# Editing an antibody against a DUF4156 protein

The starting design is an antibody Fv modelled against a DUF4156 domain-containing protein from a Deltaproteobacteria bacterium. Its heavy chain (HC) lies along a target strand, while its light chain (LC) reaches a neighbouring acidic patch. All structures and binding verdicts here come from computation, not experiment.

Target: MRRLVLFTMLACASVPAVAPDRLAAMHQAKDDEAMRTCTMLGRFVGSSTQPGEKGLTQARDEARAKVAATGATDFVYDSESVMPDVITVAANAYDCRGAEK

Starting design: VH: EVKLQESGGGLVQPGGSMKLSCVASGFDFSKSFMSWVRQSPEKGLEWVAEIQIKPAKYATHYAESVKGKFIISRDDSKSRLYLQMNSLRAEDTGIYYCVLFDLKTKTLSYWGQGTSVTVSS VL: DIQLTQSPAFMAASPGEKVTITCSVSSSIKRFNLHWYQQKSETSPKPWIYGASKLESGVPVRFSGSGSGTSYSLTISSMEAEDAATYYCQQTSDVHLTFGGGTKLEIK

The two are predicted to dock like this:
């Protein structure tokens, strides 16, 4: 499995966002405290009914896709819940373009 | 000065419906997450719902206890927050607060005075 | 949902006494996501301590917050009559916000 296939989603040609490019360009921050000078754009949940590492990856990917749709520059995975029937991931979207350094 | 004022509470029978309204001023409403929080002697403070902002496509989240029966909404042009409450039961009785969520501190930073909701047979 | 359990539910303290109120969290959360609110009779709650330990503007320095993971506390180093209120802990780690049950603090 050496081919990372980035065409997992055939985005509609009318989609204005470059979602794959935006996903690759977003910076994952350690926590919300590191983002305190940025502007929070949204809080989202991704989920999966698949168990184990596969389910966690699916939940993270869903949450990150919702974050990317906001136009965020940065994001945080805020919480992860691993239950027998469902895995959920909370992610926070941030815009750091206006942040003072 | 931030100001939040709730209205629309009162007495309602079980199974009934009610719509709460909140008028906001003194801040940029369209850039703020808004929430409803309720309070009763039996349960204390209970977060009810939140509605986010346009970049988040106005995403909403609900407490499990109200999911499927309450609908939070907002009108940014009027700086108003709403809570449509359906299928009301006695356990929905309480004071309902309109609340501003501070995105920098992640706190419920400004609260209205509350509007009283009583669900009584 | 993340559950918050406060202890004690009620206490009274004399002027000058040290007061400690605890908040137990059902799963580990980051300190930045733990907050305290003060509510006095006939008023709405107001932010008091945020990010576990940071005082809101106007909060007397006799108040402090501490803890991490699943165990947090609010401490008043020397009780004063104006500190009589109900204190609530609250978490923002999950999108479903939850509060503790409250601690009603009275002056003796």
């Amino acid at each position: 499995m050496r081919r990372l296939v980035l065409f997992t989603m055939l985005a509609c040609a009318s989609v204005p966002a470059v979602a794959p490019d935006r996903l690759a360009a977003m910076h994952q921050a350690k926590d919300d405290e590191a983002m305190r000078t940025c502007t929070m754009l949204g809080r989202f949940v991704g989920s999966s009914t698949q168990p184990g590492e596969k389910g966690l990856t699916q939940a993270r990917d869903e949450a990150r896709a919702k974050v990317a749709a906001t136009g965020a520059t940065d994001f945080v995975y805020d919480s992860e819940s691993v239950m027998p029937d469902v895995i959920t991931v909370a992610a926070n979207a941030y815009d750091c373009r206006g942040a003072e350094k | 000065e931030v100001k939040l004022q709730e209205s629309g509470g009162g007495l309602v029978q079980p199974g009934g419906s009610m719509k709460l309204s909140c008028v906001a001023s003194g801040f940029d409403f369209s850039k703020s997450f808004m929430s409803w929080v309720r309070q009763s002697p039996e349960k204390g403070l209970e977060w009810v719902a939140e509605i986010q902002i346009k970049p988040a496509k106005y995403a909403t989240h609900y407490a499990e206890s109200v999911k499927g029966k309450f609908i939070i909404s907002r009108d940014d042009s009027k700086s108003r927050l709403y809570l449509q409450m359906n299928s009301l039961r006695a356990e929905d009785t309480g004071i309902y607060y309109c609340v501003l969520f501070d995105l920098k501190t992640k706190t419920l930073s400004y609260w209205g005075q509350g509007t009283s909701v009583t669900v009584s047979s | 949902d993340i559950q918050l359990t406060q202890s004690p539910a009620f206490m009274a303290a004399s002027p000058g006494e040290k007061v400690t109120i605890t908040c137990s969290v059902s799963s580990s959360i980051k300190r930045f996501n733990l907050h305290w609110y003060q509510q006095k009779s006939e008023t709405s709650p107001k932010p008091w301590i945020y990010g576990a330990s940071k005082l809101e503007s106007g909060v007397p320095v006799r108040f402090s917050g501490s803890g991490s993971g699943t165990s947090y506390s609010l401490t008043i180093s020397s009780m004063e009559a104006e500190d009589a209120a109900t204190y609530y802990c609250q978490q923002t780690s999950d999108v479903h916000l939850t509060f503790g049950g409250g601690t009603k603090l009275e002056i003796k």

Numbering runs sequentially along each chain, and residues without HC or LC belong to the target. HC Phe33 covers the strand from Met40 to Arg43, and HC Glu50 forms a salt bridge with Arg43. Nearby, HC Lys106 pairs with Asp32 and Asp78, and LC Lys54 with Glu33. This design is the current lead.

## Trial 1: HC Phe101 to Gly

Problem: What happens when this CDR-H3 ring is removed?

Solution: The variant ranks worse. Phe101 only grazes Arg43, and glycine makes no lasting contact. Yet HC Phe33 also loses Leu41, HC Gln52 loses Gly42, and HC Lys106 stops packing on Asp32, suggesting that the ring supports its neighbours.

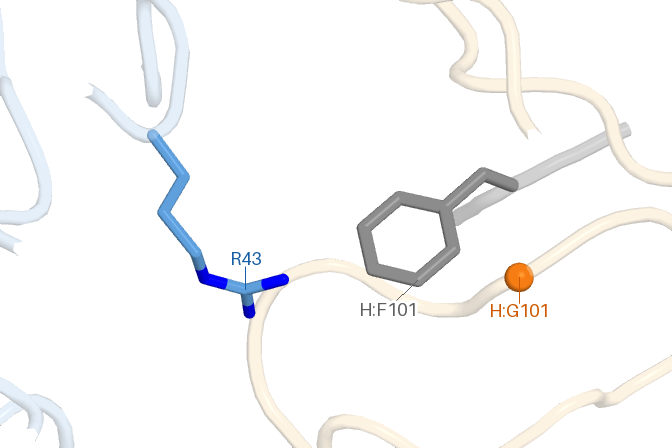
HC Phe101 to Gly near Arg43, with old side chains gray, new ones orange and target residues blue. Each close-up shows one of several predicted models, with close polar atoms joined by dashes; a bond that most other predictions lack is treated as absent in the text.

## Trial 2: HC Gln52 to Pro

Problem: Can proline replace this CDR-H2 glutamine?

Solution: The predicted effect is strongly negative, with no reliable pose. Gln52 packs against Gly42 and Arg43 and hydrogen-bonds to the Arg43 backbone, a bond proline's side chain cannot make.

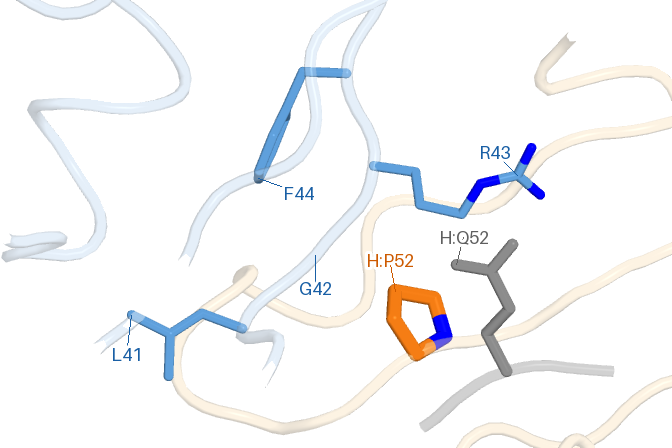
HC Gln52 to Pro beside Leu41 through Phe44.

## Trial 3: HC Pro55 to Met

Problem: How does methionine fare further along CDR-H2?

Solution: It scores far below the current lead. Pro55 rests on Leu41, whereas the methionine variant cannot be placed confidently. A long side chain may not fit here.

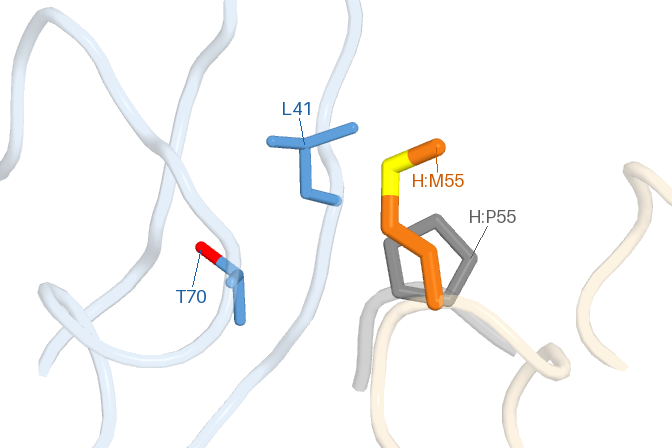
HC Pro55 to Met, overlaid on the earlier pose near Leu41 and Thr70.

## Trial 4: HC Gln52 to Thr, LC Thr92 to Tyr

Problem: What follows from editing CDR-H2 and CDR-L3 together?

Solution: The result is a much poorer predicted binder, with an uncertain pose. Both original residues hydrogen-bond with Arg43. Threonine may be too short and tyrosine too bulky, but their effects cannot be separated.

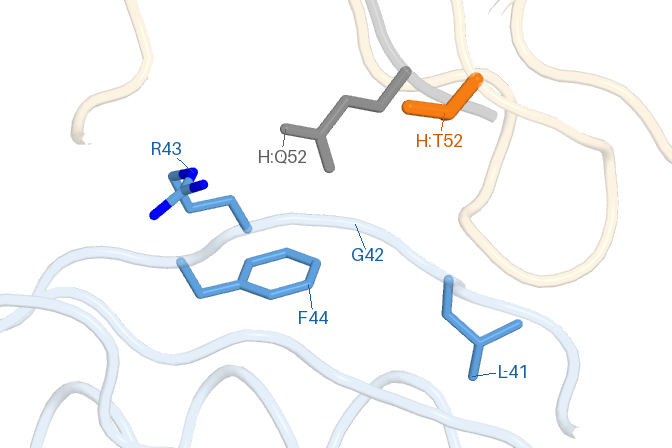
HC Gln52 to Thr beside Leu41 through Phe44.

## Trial 5: HC Gln52 to Glu

Problem: Does glutamate, with glutamine's shape, serve instead?

Solution: It ranks far worse and yields no trustworthy pose. Despite the positive Arg43 nearby, the likely requirement is glutamine's amide, which can donate a hydrogen bond to the backbone. Neither glutamate, proline nor threonine offers that group.

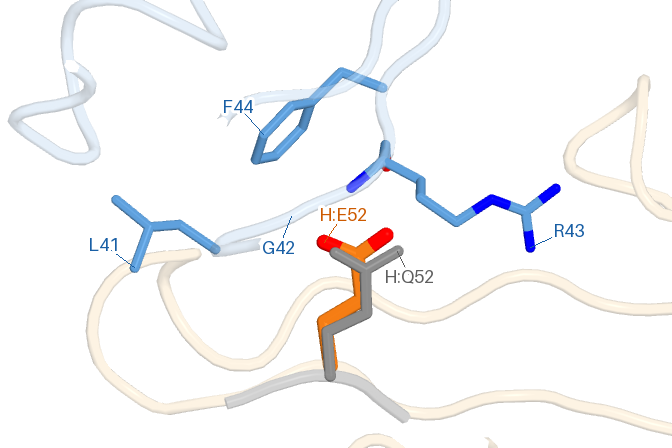
HC Gln52 to Glu, overlaid on the earlier pose near Leu41 through Phe44.

## Trial 6: HC Ala56 to Asn, LC Leu97 to Arg

Problem: How do polar replacements in CDR-H2 and CDR-L3 compare?

Solution: Their predicted effect is strongly negative, leaving the pose unresolved. In the current lead, HC Ala56 packs on Phe44 and LC Leu97 brushes Arg43. Asparagine could crowd the former, or arginine repel the latter.

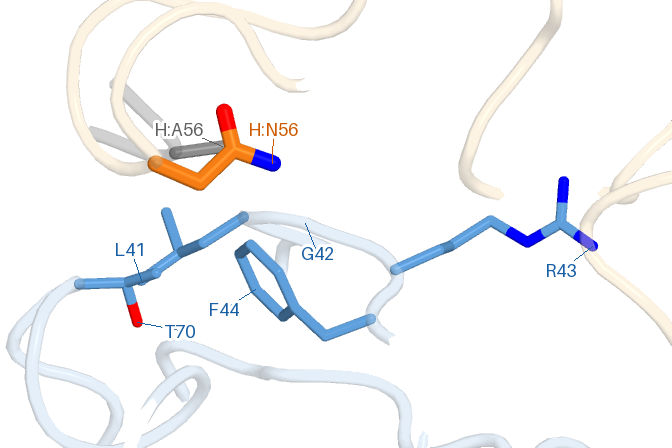
HC Ala56 to Asn, overlaid on the earlier pose near Leu41 through Phe44 and Thr70.

## Trial 7: HC Lys106 to Leu, LC Asn33 to Lys

Problem: What if CDR-H3 gives up a lysine and CDR-L1 gains one?

Solution: The pair makes a better predicted binder and becomes the current lead. HC Leu106 keeps the packing on Asp32 and Met40 but drops the salt bridges to Asp32 and Asp78. LC Lys33 takes over both, where asparagine only hydrogen-bonded to Asp78. The jobs seem well divided: leucine against the hydrophobic methionine, lysine against the acids.

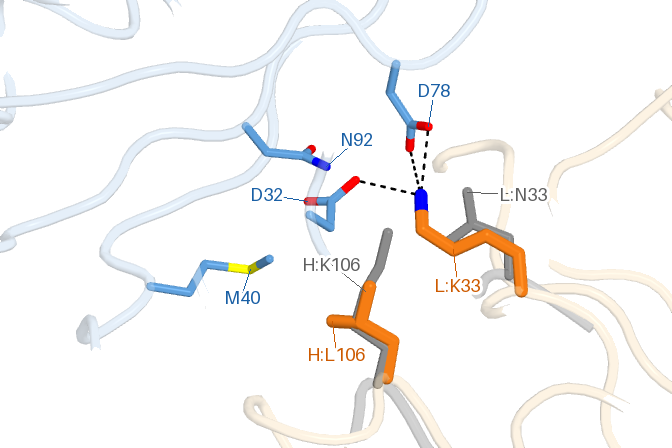
HC Lys106 to Leu and LC Asn33 to Lys among Asp32, Met40, Asp78 and Asn92.

## Trial 8: HC Ile53 to Thr, HC Leu106 to Ile, LC Phe32 to Tyr

Problem: What do these edits across CDR-H2, CDR-H3 and CDR-L1 achieve?

Solution: The variant ranks about level, so the current lead stays. HC Thr53, like isoleucine, makes only glancing contact, and HC Ile106 packs as leucine does. LC Tyr32 adds packing on Asp31 and hydrogen bonds to Asp32, and LC Asp94 bonds to Ser79. However, LC Lys54 loses Glu33, perhaps offsetting these gains.

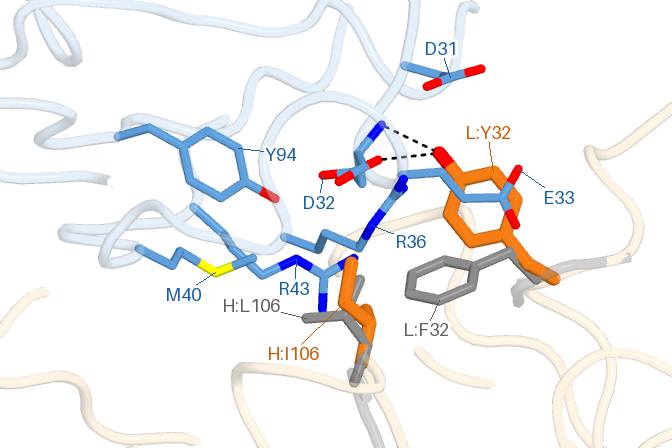
LC Phe32 to Tyr and HC Leu106 to Ile near Asp31, Asp32, Glu33 and Met40.

## Trial 9: HC Pro55 to Ala, LC Lys30 to Arg, LC Ser93 to Thr

Problem: And these edits across CDR-H2, CDR-L1 and CDR-L3?

Solution: Together they score above the current lead and replace it. LC Lys30 has no stable partner, but arginine packs and forms a salt bridge with Asp31, despite approaching the target's own positive Lys30. HC Ala55 trades proline's packing for light contact with Leu41 and Thr70, and LC Thr93 remains peripheral.

Elsewhere, HC Glu50 regains its bridge to Arg43 and LC Asp94 bonds to Asp78 and Ser79, while LC Lys54 loses Glu33. The arginine plausibly helps, though no edit is isolated.

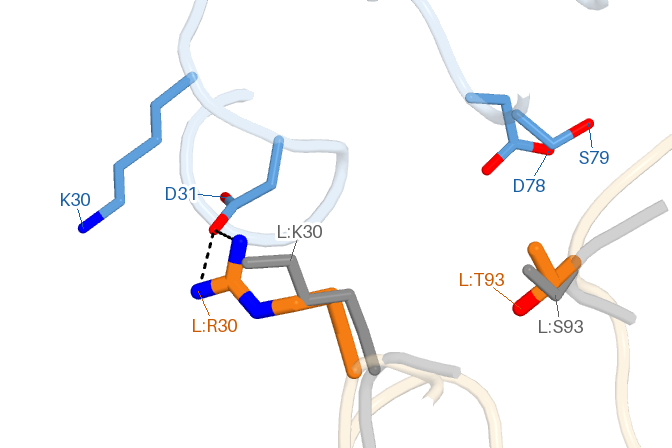
LC Ser93 to Thr and LC Lys30 to Arg near target Lys30, Asp31, Asp78 and Ser79.

## Trial 10: HC Ala56 to Leu, HC Leu106 to Ala, LC Phe32 to Ser

Problem: What if one side chain grows while two shrink?

Solution: The design ranks far worse, with no dependable placement. HC Leu56 may crowd Phe44, where alanine fits. The smaller residues probably give up the packing of HC Leu106 on Asp32 and Met40, and of LC Phe32 on Asp31 through Glu33.

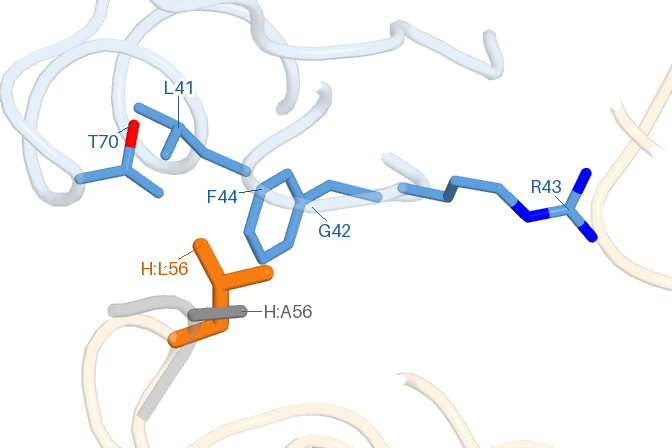
HC Ala56 to Leu, overlaid on the earlier pose near Leu41 through Phe44 and Thr70.

## Trial 11: HC Phe33 to Tyr, HC Ala55 to Gly, HC Ala56 to Val

Problem: How do these small changes in CDR-H1 and CDR-H2 add up?

Solution: They give a far poorer predicted binder whose pose is in doubt. The original residues all face the Met40 to Phe44 strand. An added hydroxyl, a looser loop or a branched side chain could each disturb that fit.

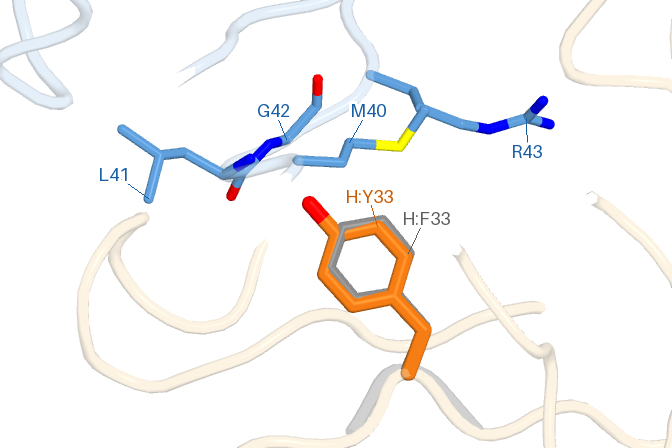
HC Phe33 to Tyr, overlaid on the earlier pose near Met40 through Arg43.

## Trial 12: HC Ile53 to Gly

Problem: What happens when this CDR-H2 side chain is removed?

Solution: The predicted effect is positive, and this becomes the current lead. Isoleucine only skims Met40 and Leu41, and glycine holds no contact. HC Leu103 now packs on Thr39 and bonds backbone to backbone with Met40. LC Phe32 exchanges Asp31 for Arg36, and LC Asp94 loses its Ser79 bond. Removing bulk may let the loops settle against the strand.

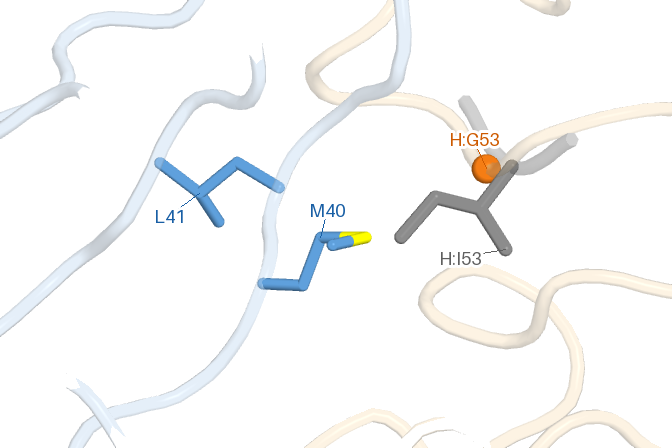
HC Ile53 to Gly near Met40 and Leu41.

## Trial 13: LC Arg30 to Pro, LC Leu97 to Gln

Problem: How does this pair in CDR-L1 and CDR-L3 fare?

Solution: It scores far below the current lead. Proline forfeits arginine's packing and salt bridge with Asp31, while glutamine brushes Arg43 as leucine does. The backbone bonds from HC Leu103 to Met40 and LC Val95 to Arg43 vanish, although LC Thr92 gains one to Arg43. Either edit could be responsible.

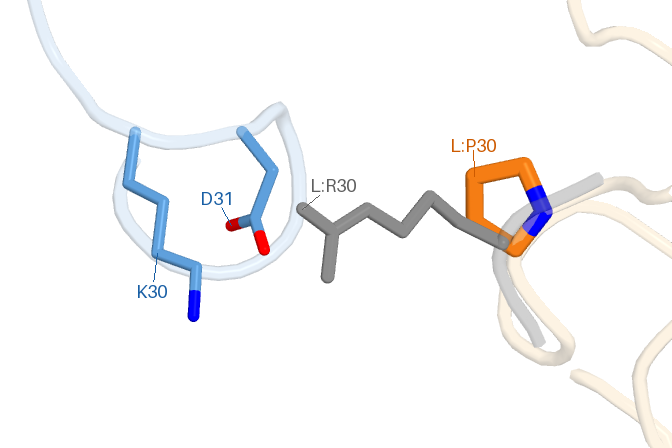
LC Arg30 to Pro near target Lys30 and Asp31.

## Trial 14: HC Phe33 to Ile, LC Thr93 to Met, LC Asp94 to Pro

Problem: What do these nonpolar replacements in CDR-H1 and CDR-L3 do?

Solution: The variant ranks much worse. HC Ile33 merely grazes the strand that phenylalanine covers, and LC Met93 stays marginal. LC Pro94, lacking a backbone NH, makes neither of aspartate's backbone bonds to Arg43 and Asp78. HC Ala59 also loses Phe44, and LC Phe32 loses Arg36, suggesting a general loosening.

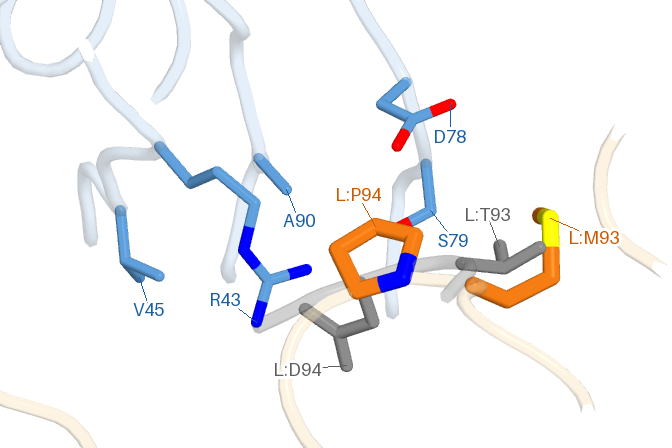
LC Asp94 to Pro and LC Thr93 to Met near Arg43, Val45, Asp78, Ser79 and Ala90.

## Trial 15: HC Phe33 to Met, LC Phe32 to His

Problem: What comes of replacing these CDR-H1 and CDR-L1 phenylalanines?

Solution: The result is a poorer predicted binder. HC Met33 touches the strand only lightly, and LC His32 keeps Asp32 and Glu33 but swaps Arg36 for Asp31. LC Asp94 regains Ser79, while HC Leu103 loses its Thr39 packing and Met40 backbone bond. Flexible methionine may be a poor substitute for a flat ring, though histidine could contribute.

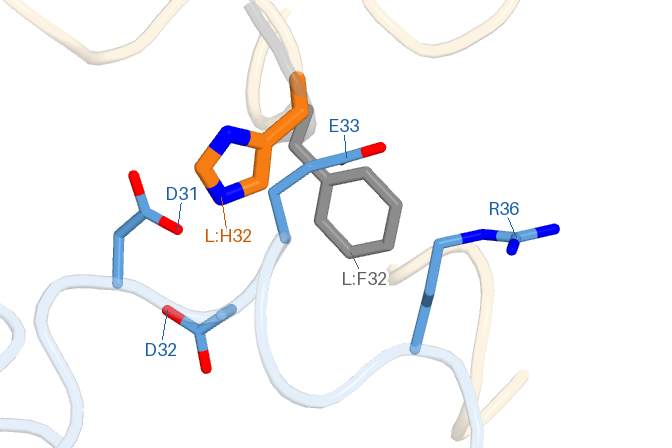
LC Phe32 to His near Asp31, Asp32, Glu33 and Arg36.

## The final design

The best design comes from trial 12. It ranks far better than the start, with a confidently predicted interface, and carries HC Gly53, Ala55 and Leu106 with LC Arg30, Lys33 and Thr93.

Final design: VH: EVKLQESGGGLVQPGGSMKLSCVASGFDFSKSFMSWVRQSPEKGLEWVAEIQGKAAKYATHYAESVKGKFIISRDDSKSRLYLQMNSLRAEDTGIYYCVLFDLKTLTLSYWGQGTSVTVSS VL: DIQLTQSPAFMAASPGEKVTITCSVSSSIRRFKLHWYQQKSETSPKPWIYGASKLESGVPVRFSGSGSGTSYSLTISSMEAEDAATYYCQQTTDVHLTFGGGTKLEIK

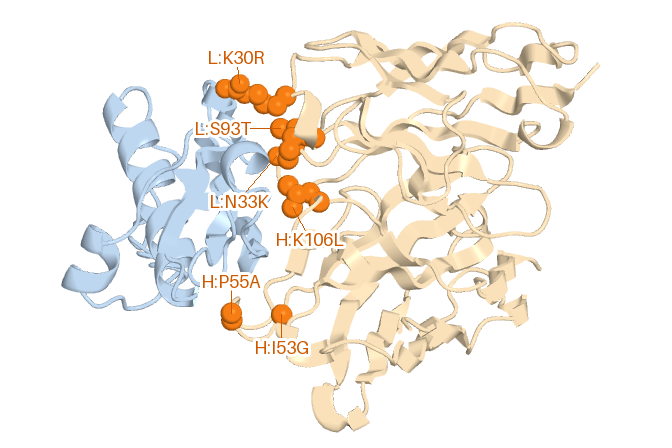
The final complex, with the target pale blue, the binder pale orange and changed side chains as orange spheres.

## What this target wants

Along the Thr39 to Val45 strand, the predictions favor close packing and backbone hydrogen bonds. That means a flat ring at HC Phe33, an amide at HC Gln52, an acid at HC Glu50 facing Arg43, and a branched hydrophobe at HC Leu106 against Met40. HC Leu103, LC Asp94 and LC Val95 supply backbone bonds, while HC Gly53, Ala55 and Ala56 keep CDR-H2 compact.

At the acidic patch, they favor positive side chains, LC Arg30 for Asp31 and LC Lys33 for Asp32 and Asp78, beside an aromatic ring such as LC Phe32.

They argue against replacing HC Gln52, stripping HC Phe101 or putting methionine at HC position 55. Larger residues at HC position 56, substitutes for HC Phe33 or LC Leu97, and prolines at LC positions 30 and 94 also look unfavorable, though these are tested only in combination.